# Designing an antibody Fv against a WYL domain-containing protein

This site asks a binder to cover exposed hydrophobic side chains while accommodating the charged ones beside them. It lies mostly on strands of a WYL domain-containing protein from Parabacteroides sp. TM07-1AC. All structures and binding effects here were computed, not measured.

Target: MRIIAKYGFLPWSRWKILFIGEQTLLPSPDITPEHFYKNCFGIIRDNKQPEKIILKVYKEQVDYVRSLPLHHSQQEVETGDGYAIFQYYIRPSFDFIQQLLWHRENMEVLQPASLRKEVYSILQQLLSRYQ

Starting Fv: VH: QVQLTESGPGLVAPSQSLSITCTVSGFSLTSYFVHWVRQPPGKGLEWLVVIPMDGNTKYNSALKSRLSISKDNSKSQVFLKMNSLQTDDTAMYYCARDGPESYWGQGTTLTVSS VL: DIELTQSPATLSVTPGDSVSLSCRASQSVYVILHWYQQKSHESPRLLIKYANKLASGIPSRFSGSGSGTDFTLSINSVETEDFGMYFCQQEDGGILTFGGGTKLEIK

This is the structural model for those sequences.
């Protein structure tokens, strides 16, 4: 029986490569939690690559996002009446998508088009459940 | 002060390779994307490539087979290489920083001629 | 692949005229459309970002409008320093596309 080791689901303080049989896999001296998670939104690391993401944030959520950045790559690139636009460089993993949806109608993906389409598909499926 | 400066060979023979360097100051290559854009004489702007903070590059699909890009974060330098040069690769080559504010280098001219 | 079509290719005007330059996208780019000015022997300079926001240091005689596929750059009372090339640009995931440009020249 084989045990498959994973990164990404352990608490930071307990980060390590898990073991297979009697052999111990030690973490590489070059692998740190900061290095491993640099372009992740949270602790989920899936097969998606980091992407430049442009979000439009509306109303009172603008000040919330300013005071509590979603990710350390956050840059405010434009401000308008009742909104601001932020850019990020992160993996658009499911936890990031959950955060987008948590803000309901006050957060909109402008780019990349692939992520905007993915969110649109989720919203269409949700709408169909309420019909 | 944010500044980008391109340097390259100026004149190159057909079928040879181009190597040009963008040296940046006033910002870190670990925090910003850098683009290469070229402009043939009297013509418009053509995007070539972007190198993100993590080095996971994206290329103009028409030129991808001839382009490579790399960077040295500690030297604040971005390197563009283009193989198999032809006369229609003659252009001004710019590097530019992505982000909330737009910064472009002054450009470096490449002439491909025998 | 998204294409940007600028019109007219050339616009000849007298200083003091007001002009509009058009950029049409082959599919919606929402508001991710920027305008650049390029004077002779200079690097491009950002004028308008996100369709309608003046970039830092740009005179108020410049304005942008539009969304989706149809965008306009307007110059109210053209000054002699405004002659040169104008490019629209869109982006998707870090990939850039430029329009073919409009040359604004003195009549």
């Amino acid at each position: 029986m084989r045990i498959i080791a994973k990164y990404g689901f352990l608490p930071w303080s307990r980060w390590k490569i898990l073991f297979i049989g009697e052999q111990t896999l030690l973490p590489s001296p070059d692998i740190t939690p900061e290095h491993f998670y640099k372009n992740c939104f949270g602790i989920i690391r899936d097969n998606k690559q980091p992407e430049k993401i442009i979000l439009k944030v509306y109303k009172e959520q603008v000040d919330y996002v300013r005071s509590l950045p979603l990710h350390h790559s956050q840059q405010e690139v434009e401000t308008g009446d009742g909104y601001a636009i932020f850019q990020y460089y992160i993996r658009p993993s499911f936890d990031f998508i959950q955060q987008l949806l948590w803000h309901r109608e006050n957060m909109e993906v402008l780019q990349p088009a692939s992520l905007r389409k993915e969110v649109y598909s989720i919203l269409q499926q949700l709408l169909s459940r309420y019909q | 002060q944010v500044q980008l400066t391109e340097s390259g060979p100026g004149l190159v023979a057909p079928s040879q390779s181009l190597s040009i360097t963008c040296t940046v100051s006033g910002f870190s290559l670990t925090s910003y994307f850098v683009h290469w854009v070229r402009q043939p004489p009297g013509k418009g702007l053509e995007w070539l490539v972007v190198i993100p903070m993590d080095g996971n590059t994206k290329y103009n699909s028409a030129l991808k087979s001839r382009l490579s890009i790399s960077k040295d974060n500690s030297k604040s330098q971005v390197f563009l290489k283009m193989n198999s040069l032809q006369t229609d690769d003659t252009a001004m080559y710019y590097c530019a920083r992505d982000g909330p504010e737009s910064y472009w280098g002054q450009g470096t001219t490449l002439t491909v001629s025998s | 692949d998204i294409e940007l079509t600028q019109s007219p290719a050339t616009l000849s005007v007298t200083p003091g005229d007001s002009v509009s330059l058009s950029c049409r996208a082959s599919q919606s780019v929402y508001v991710i459309l920027h305008w650049y000015q390029q004077k002779s022997h200079e690097s491009p300079r950002l004028l308008i970002k996100y369709a309608n926001k003046l970039a830092s240091g740009i005179p108020s005689r410049f304005s942008g409008s539009g969304s989706g596929t149809d965008f306009t750059l307007s110059i109210n009372s053209v000054e002699t320093e405004d002659f040169g090339m104008y490019f629209c640009q869109q982006e998707d995931g870090g990939i850039l596309t430029f329009g073919g440009g409009t040359k604004l020249e003195i009549k």

Numbering is sequential along each chain. Binder residues are marked VH or VL; all others are the target's. Each mutant was compared with the parent, the best design up to then.

## 1. VH 52 and VL 30

The substitutions were P to F at VH position 52, which lay against Y89, and Y to Q at VL position 30, which hydrogen-bonded to R116. Predicted affinity rose, and this mutant became the parent. VH F52 stayed on Y89, while VL Q30 rested on L110 and R116. New bonds from VH N56 to Y89 and VH K58 to E51 suggested a better-seated CDR-H2.

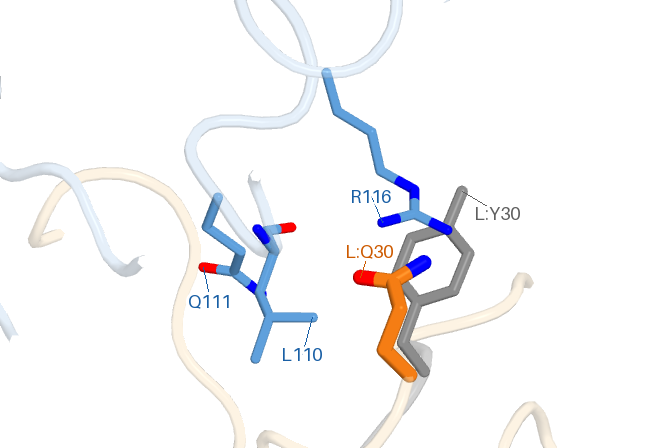
Y to Q at VL position 30 near L110, Q111 and R116, with the old side chain gray, the new orange and target residues blue. These views use one predicted model apiece and draw its polar contacts as dashes; a bond that most other predictions lack is treated as absent in the text.

## 2. VH 33 and VL 50

VH position 33, against K52 and Y89, went from F to N; VL position 50, covering V77, E78 and I85, went from Y to A. The mutant scored far below the parent. Both smaller residues hardly reached the target, probably leaving hydrophobic surface uncovered.

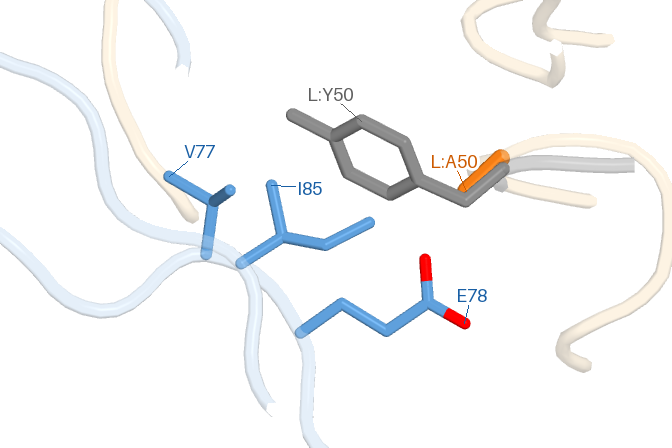
Y to A at VL position 50, with V77, E78 and I85.

## 3. VH 98 and VL 92

D to S at VH position 98 replaced a salt-bridge partner of K52. D to I at VL position 92 replaced a residue hydrogen-bonded to Q111 and the A113 backbone. The pair was predicted to diminish binding sharply. No reliable complex emerged, so lost polar anchoring was only a possible explanation.

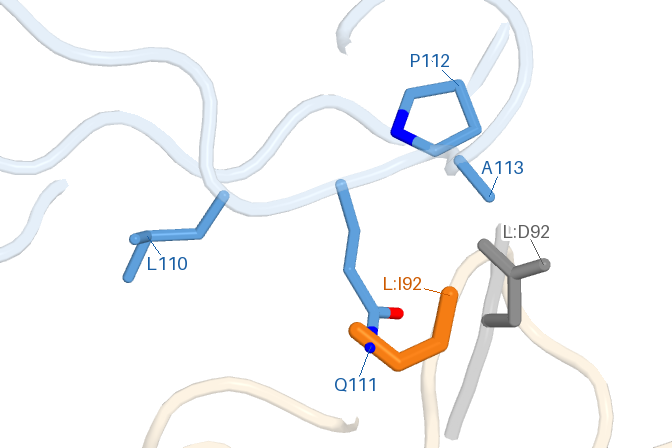
D to I at VL position 92, overlaid on the parent's pose near Q111, P112 and A113.

## 4. VH 58 and VL 92

This mutant combined K to I at VH position 58, previously paired with E51, and D to F at VL position 92, previously bonded to Q111 and A113. It came out far behind in the prediction. VH I58 made no lasting contact and VL F92 merely leaned on A113. Hydrophobic side chains apparently could not replace the polar bonds.

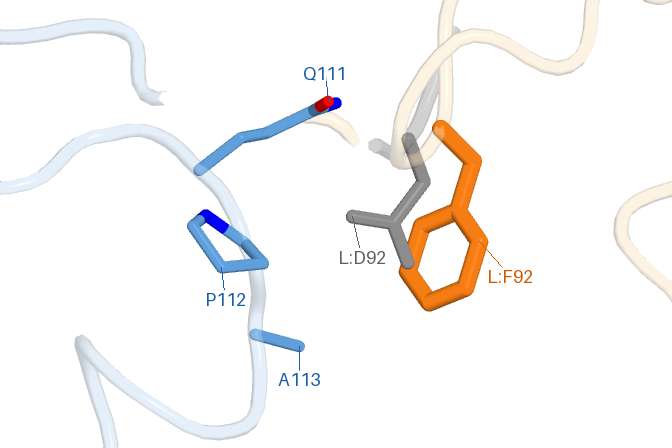
D to F at VL position 92, with Q111, P112 and A113.

## 5. VL 32 and VL 93

VL position 32, on I54, L110 and Q111, changed from I to V; VL position 93, which only grazed the target, from G to Q. Predicted affinity held level, and the parent stayed. VL V32 kept the same partners and VL Q93 reached P112. Gains perhaps offset the lost VH bonds to Y89 and E51.

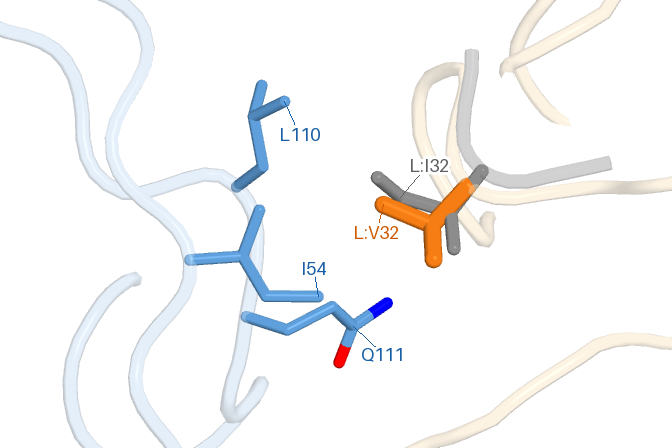
I to V at VL position 32, with I54, L110 and Q111.

## 6. VH 100 and VL 31

P to R at VH position 100, on Q75 and V77, accompanied V to I at VL position 31, which brushed I85 and L110. The combination was predicted to boost binding and was carried forward. VH R100 hydrogen-bonded to Q75 through its backbone, and also to the E76 backbone, while VL I31 settled on L110. Proline lacks hydrogen-bond donors and isoleucine reaches farther than valine, so either substitution could have helped.

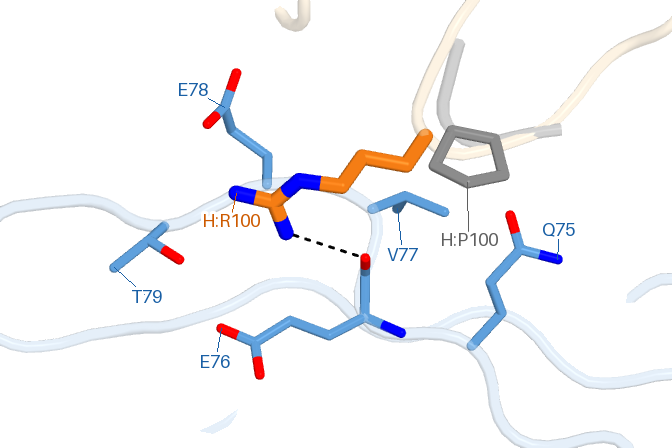
P to R at VH position 100, with Q75, E76, V77 and T79.

## 7. VH 99 and VL 49

The substitutions were G to P at VH position 99, loosely near Q75, V77 and Q87, and K to I at VL framework position 49, which bonded to E78 and the V77 backbone. Predicted affinity fell. VH P99 fitted more closely against its neighbours, but this probably could not repay the lysine's lost salt bridge and hydrogen bond.

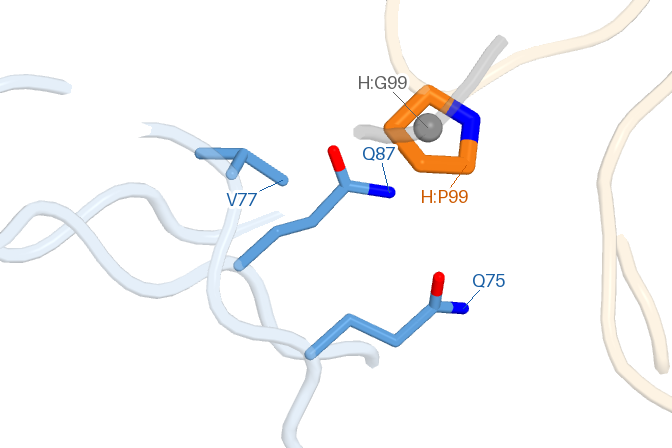
G to P at VH position 99, with Q75, V77 and Q87.

## 8. VH 99, VL 31 and VL 53

G to T at the lightly engaged VH position 99 came with I to V at VL position 31, on L110, and K to E at VL position 53, against E78. The set was predicted to be severely damaging. VH T99 and VL V31 made only faint contact, and VL E53 put negative charge beside E78. Repulsion was a plausible contributor.

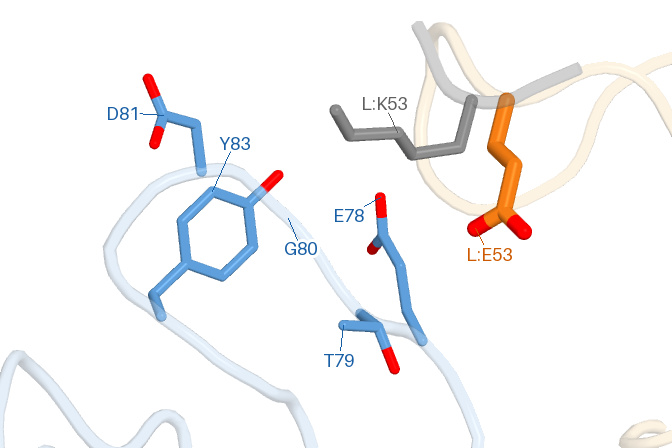
K to E at VL position 53, with E78, T79 and D81.

## 9. VL 91 and VL 93

VL position 91, salt-bridged to K52, went from E to H; VL position 93, whose backbone bonded to Q111, from G to R. The mutant scored below the parent. VL H91 lay on I54, and VL R93 on E51 and P112. Losing the K52 charge pair likely outweighed this packing.

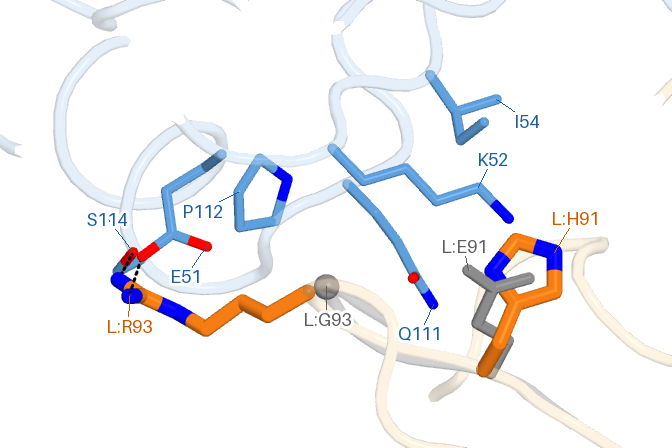
E to H at VL position 91 and G to R at VL position 93, with E51, K52, I54 and P112.

## 10. VL 50 and VL 93

Y to W at VL position 50, over V77, E78 and I85, joined G to H at VL position 93, beside Q111. The pair was predicted to be tolerated, without displacing the parent. VL W50 also reached I54, and VL H93 hydrogen-bonded to E51 and S114. Meanwhile VL I32 left I54 and VL K49 lost its V77 bond, possibly cancelling the gains.

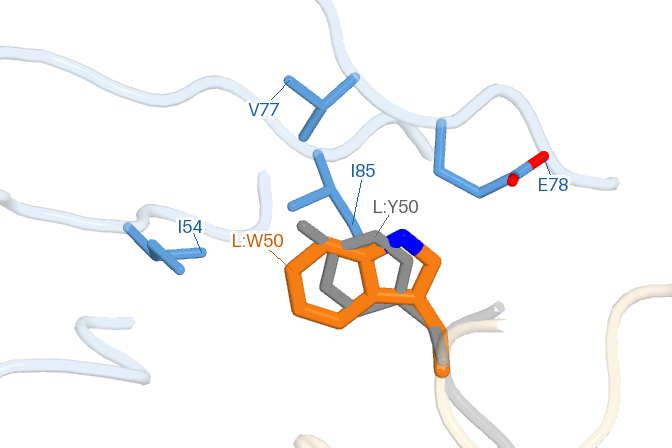
Y to W at VL position 50, with I54, V77, E78 and I85.

## 11. VL 32, VL 93 and VL 95

The VL substitutions were I to V at position 32, on I54 and L110; G to Y at position 93, beside Q111; and I to L at position 95, which lacked stable contact. The mutant came out ahead in the prediction and became the parent. VL V32 added Q111, while VL L95 stayed unengaged. VL Y93 spread across P112, A113 and S114 and hydrogen-bonded to S114, making it the likeliest contributor, although it was not tested alone.

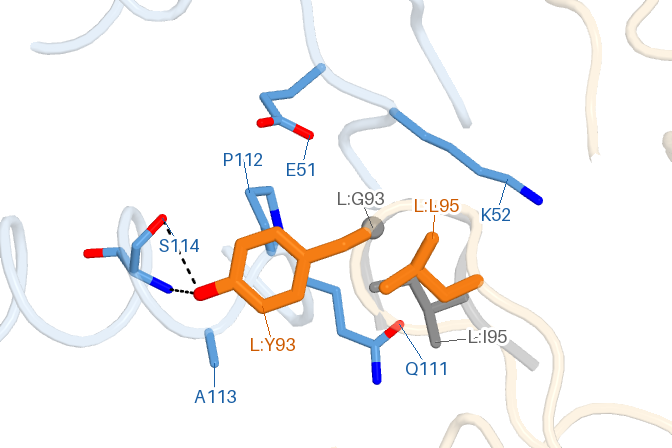
G to Y at VL position 93 and I to L at VL position 95, with P112, A113 and S114.

## 12. VL 50 and VL 93

Y to M at VL position 50, on V77, E78 and I85, was paired with Y to A at VL position 93, on P112 through S114. Predicted affinity dropped. VL M50 traded V77 for I54, and VL A93 scarcely met the target. The rings probably supplied coverage that these side chains could not.

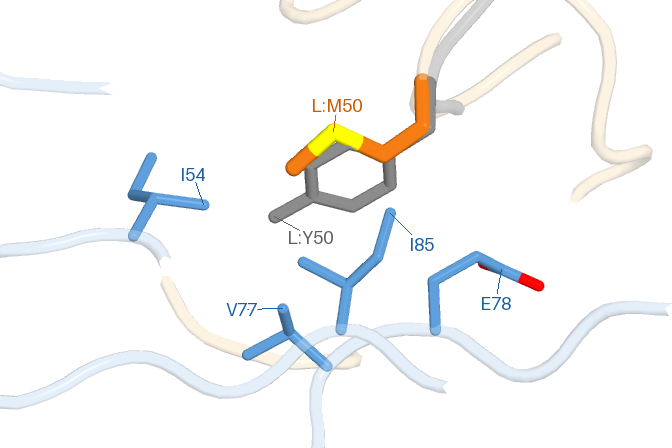
Y to M at VL position 50, with the parent overlaid on the mutant's pose near I54, V77, E78 and I85.

## 13. VH 99 and VL 92

VH position 99, skimming Q75, V77 and Q87, changed from G to A; VL position 92, touching Q111 and bonded to the A113 backbone, from D to A. This was predicted to diminish binding. Neither alanine made firm contact, and VL Y93 slipped off A113, suggesting that the aspartate had helped seat CDR-L3.

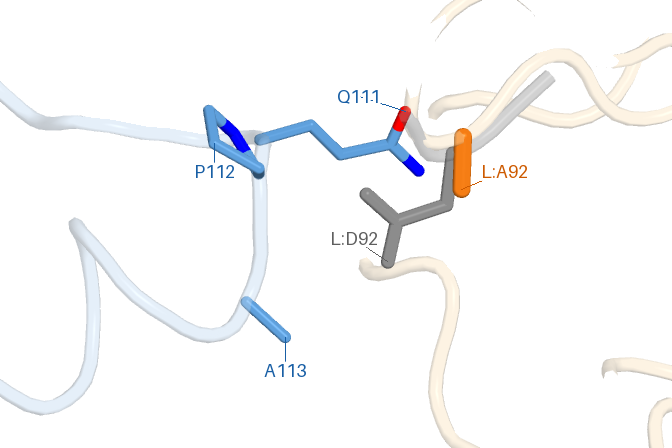
D to A at VL position 92, with Q111, P112 and A113.

## 14. VH 53 and VL 50

M to Y at VH position 53, against Y89, came with Y to K at VL position 50, across V77, E78 and I85. The mutant scored far below the parent. VH Y53 kept Y89 and bonded to Q75, but VL K50 retained only I85, forming no salt bridge with E78. Lost aromatic coverage seemed the likelier cause.

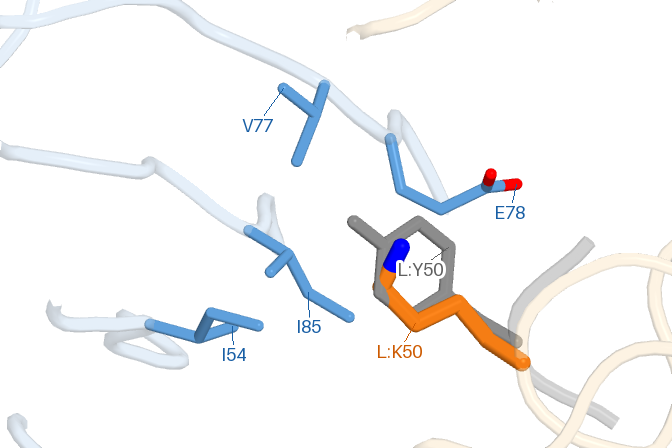
Y to K at VL position 50, with V77, E78 and I85.

## 15. VH 100 and VL 30

R to D at VH position 100, then on V77 and bonded to T79, accompanied Q to E at VL position 30, on L110 and R116. Predicted affinity fell steeply. VL E30 gained a salt bridge with R116 but left L110. VH D100 kept V77 but lost T79, and its charge may have been unwelcome near E76 and E78.

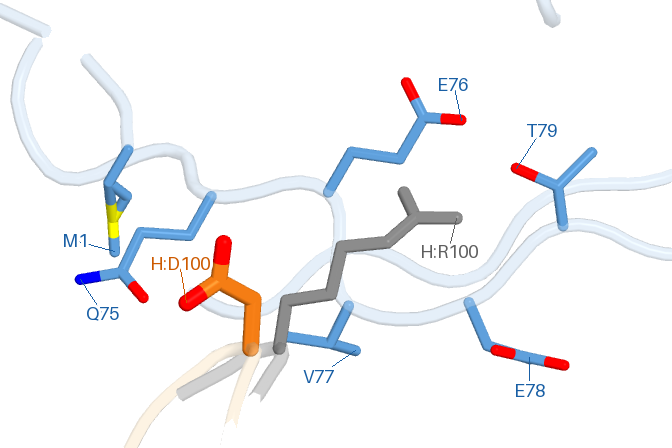
R to D at VH position 100, with E76, V77, E78 and T79.

## What the predictions favor

Mutant 11 was the best overall, scoring far above the start with a confidently modelled interface.

Final Fv: VH: QVQLTESGPGLVAPSQSLSITCTVSGFSLTSYFVHWVRQPPGKGLEWLVVIFMDGNTKYNSALKSRLSISKDNSKSQVFLKMNSLQTDDTAMYYCARDGRESYWGQGTTLTVSS VL: DIELTQSPATLSVTPGDSVSLSCRASQSVQIVLHWYQQKSHESPRLLIKYANKLASGIPSRFSGSGSGTDFTLSINSVETEDFGMYFCQQEDYGLLTFGGGTKLEIK

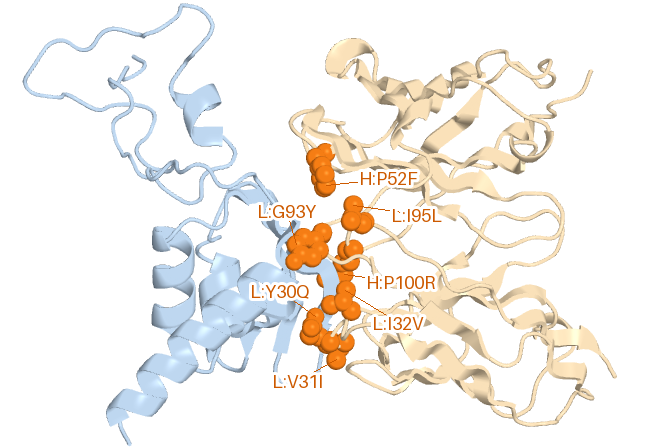
The final complex, with the target pale blue, the binder pale orange and substituted side chains as orange spheres.

Substitutions always came in groups, so single-position preferences remain inferences. The predictions favored aromatic cover from VH F33 and VH F52 on Y89, tyrosine or tryptophan at VL 50 over V77 and I85, and VL Y93 along P112 to S114. Aliphatic side chains at VL 31 and VL 32 suited L110.

Around that packing, they favored acids at VH 98 and VL 91 for K52, VL D92 for the A113 backbone, and lysines at VH 58 and VL 49 for E51 and E78. VH R100 suited the stretch from Q75 to T79. They argued against acids near E78, non-aromatic residues at VL 50 and hydrophobic replacements for charged anchors. Every mutant replacing VH G99 also scored lower, though accompanying substitutions could explain that.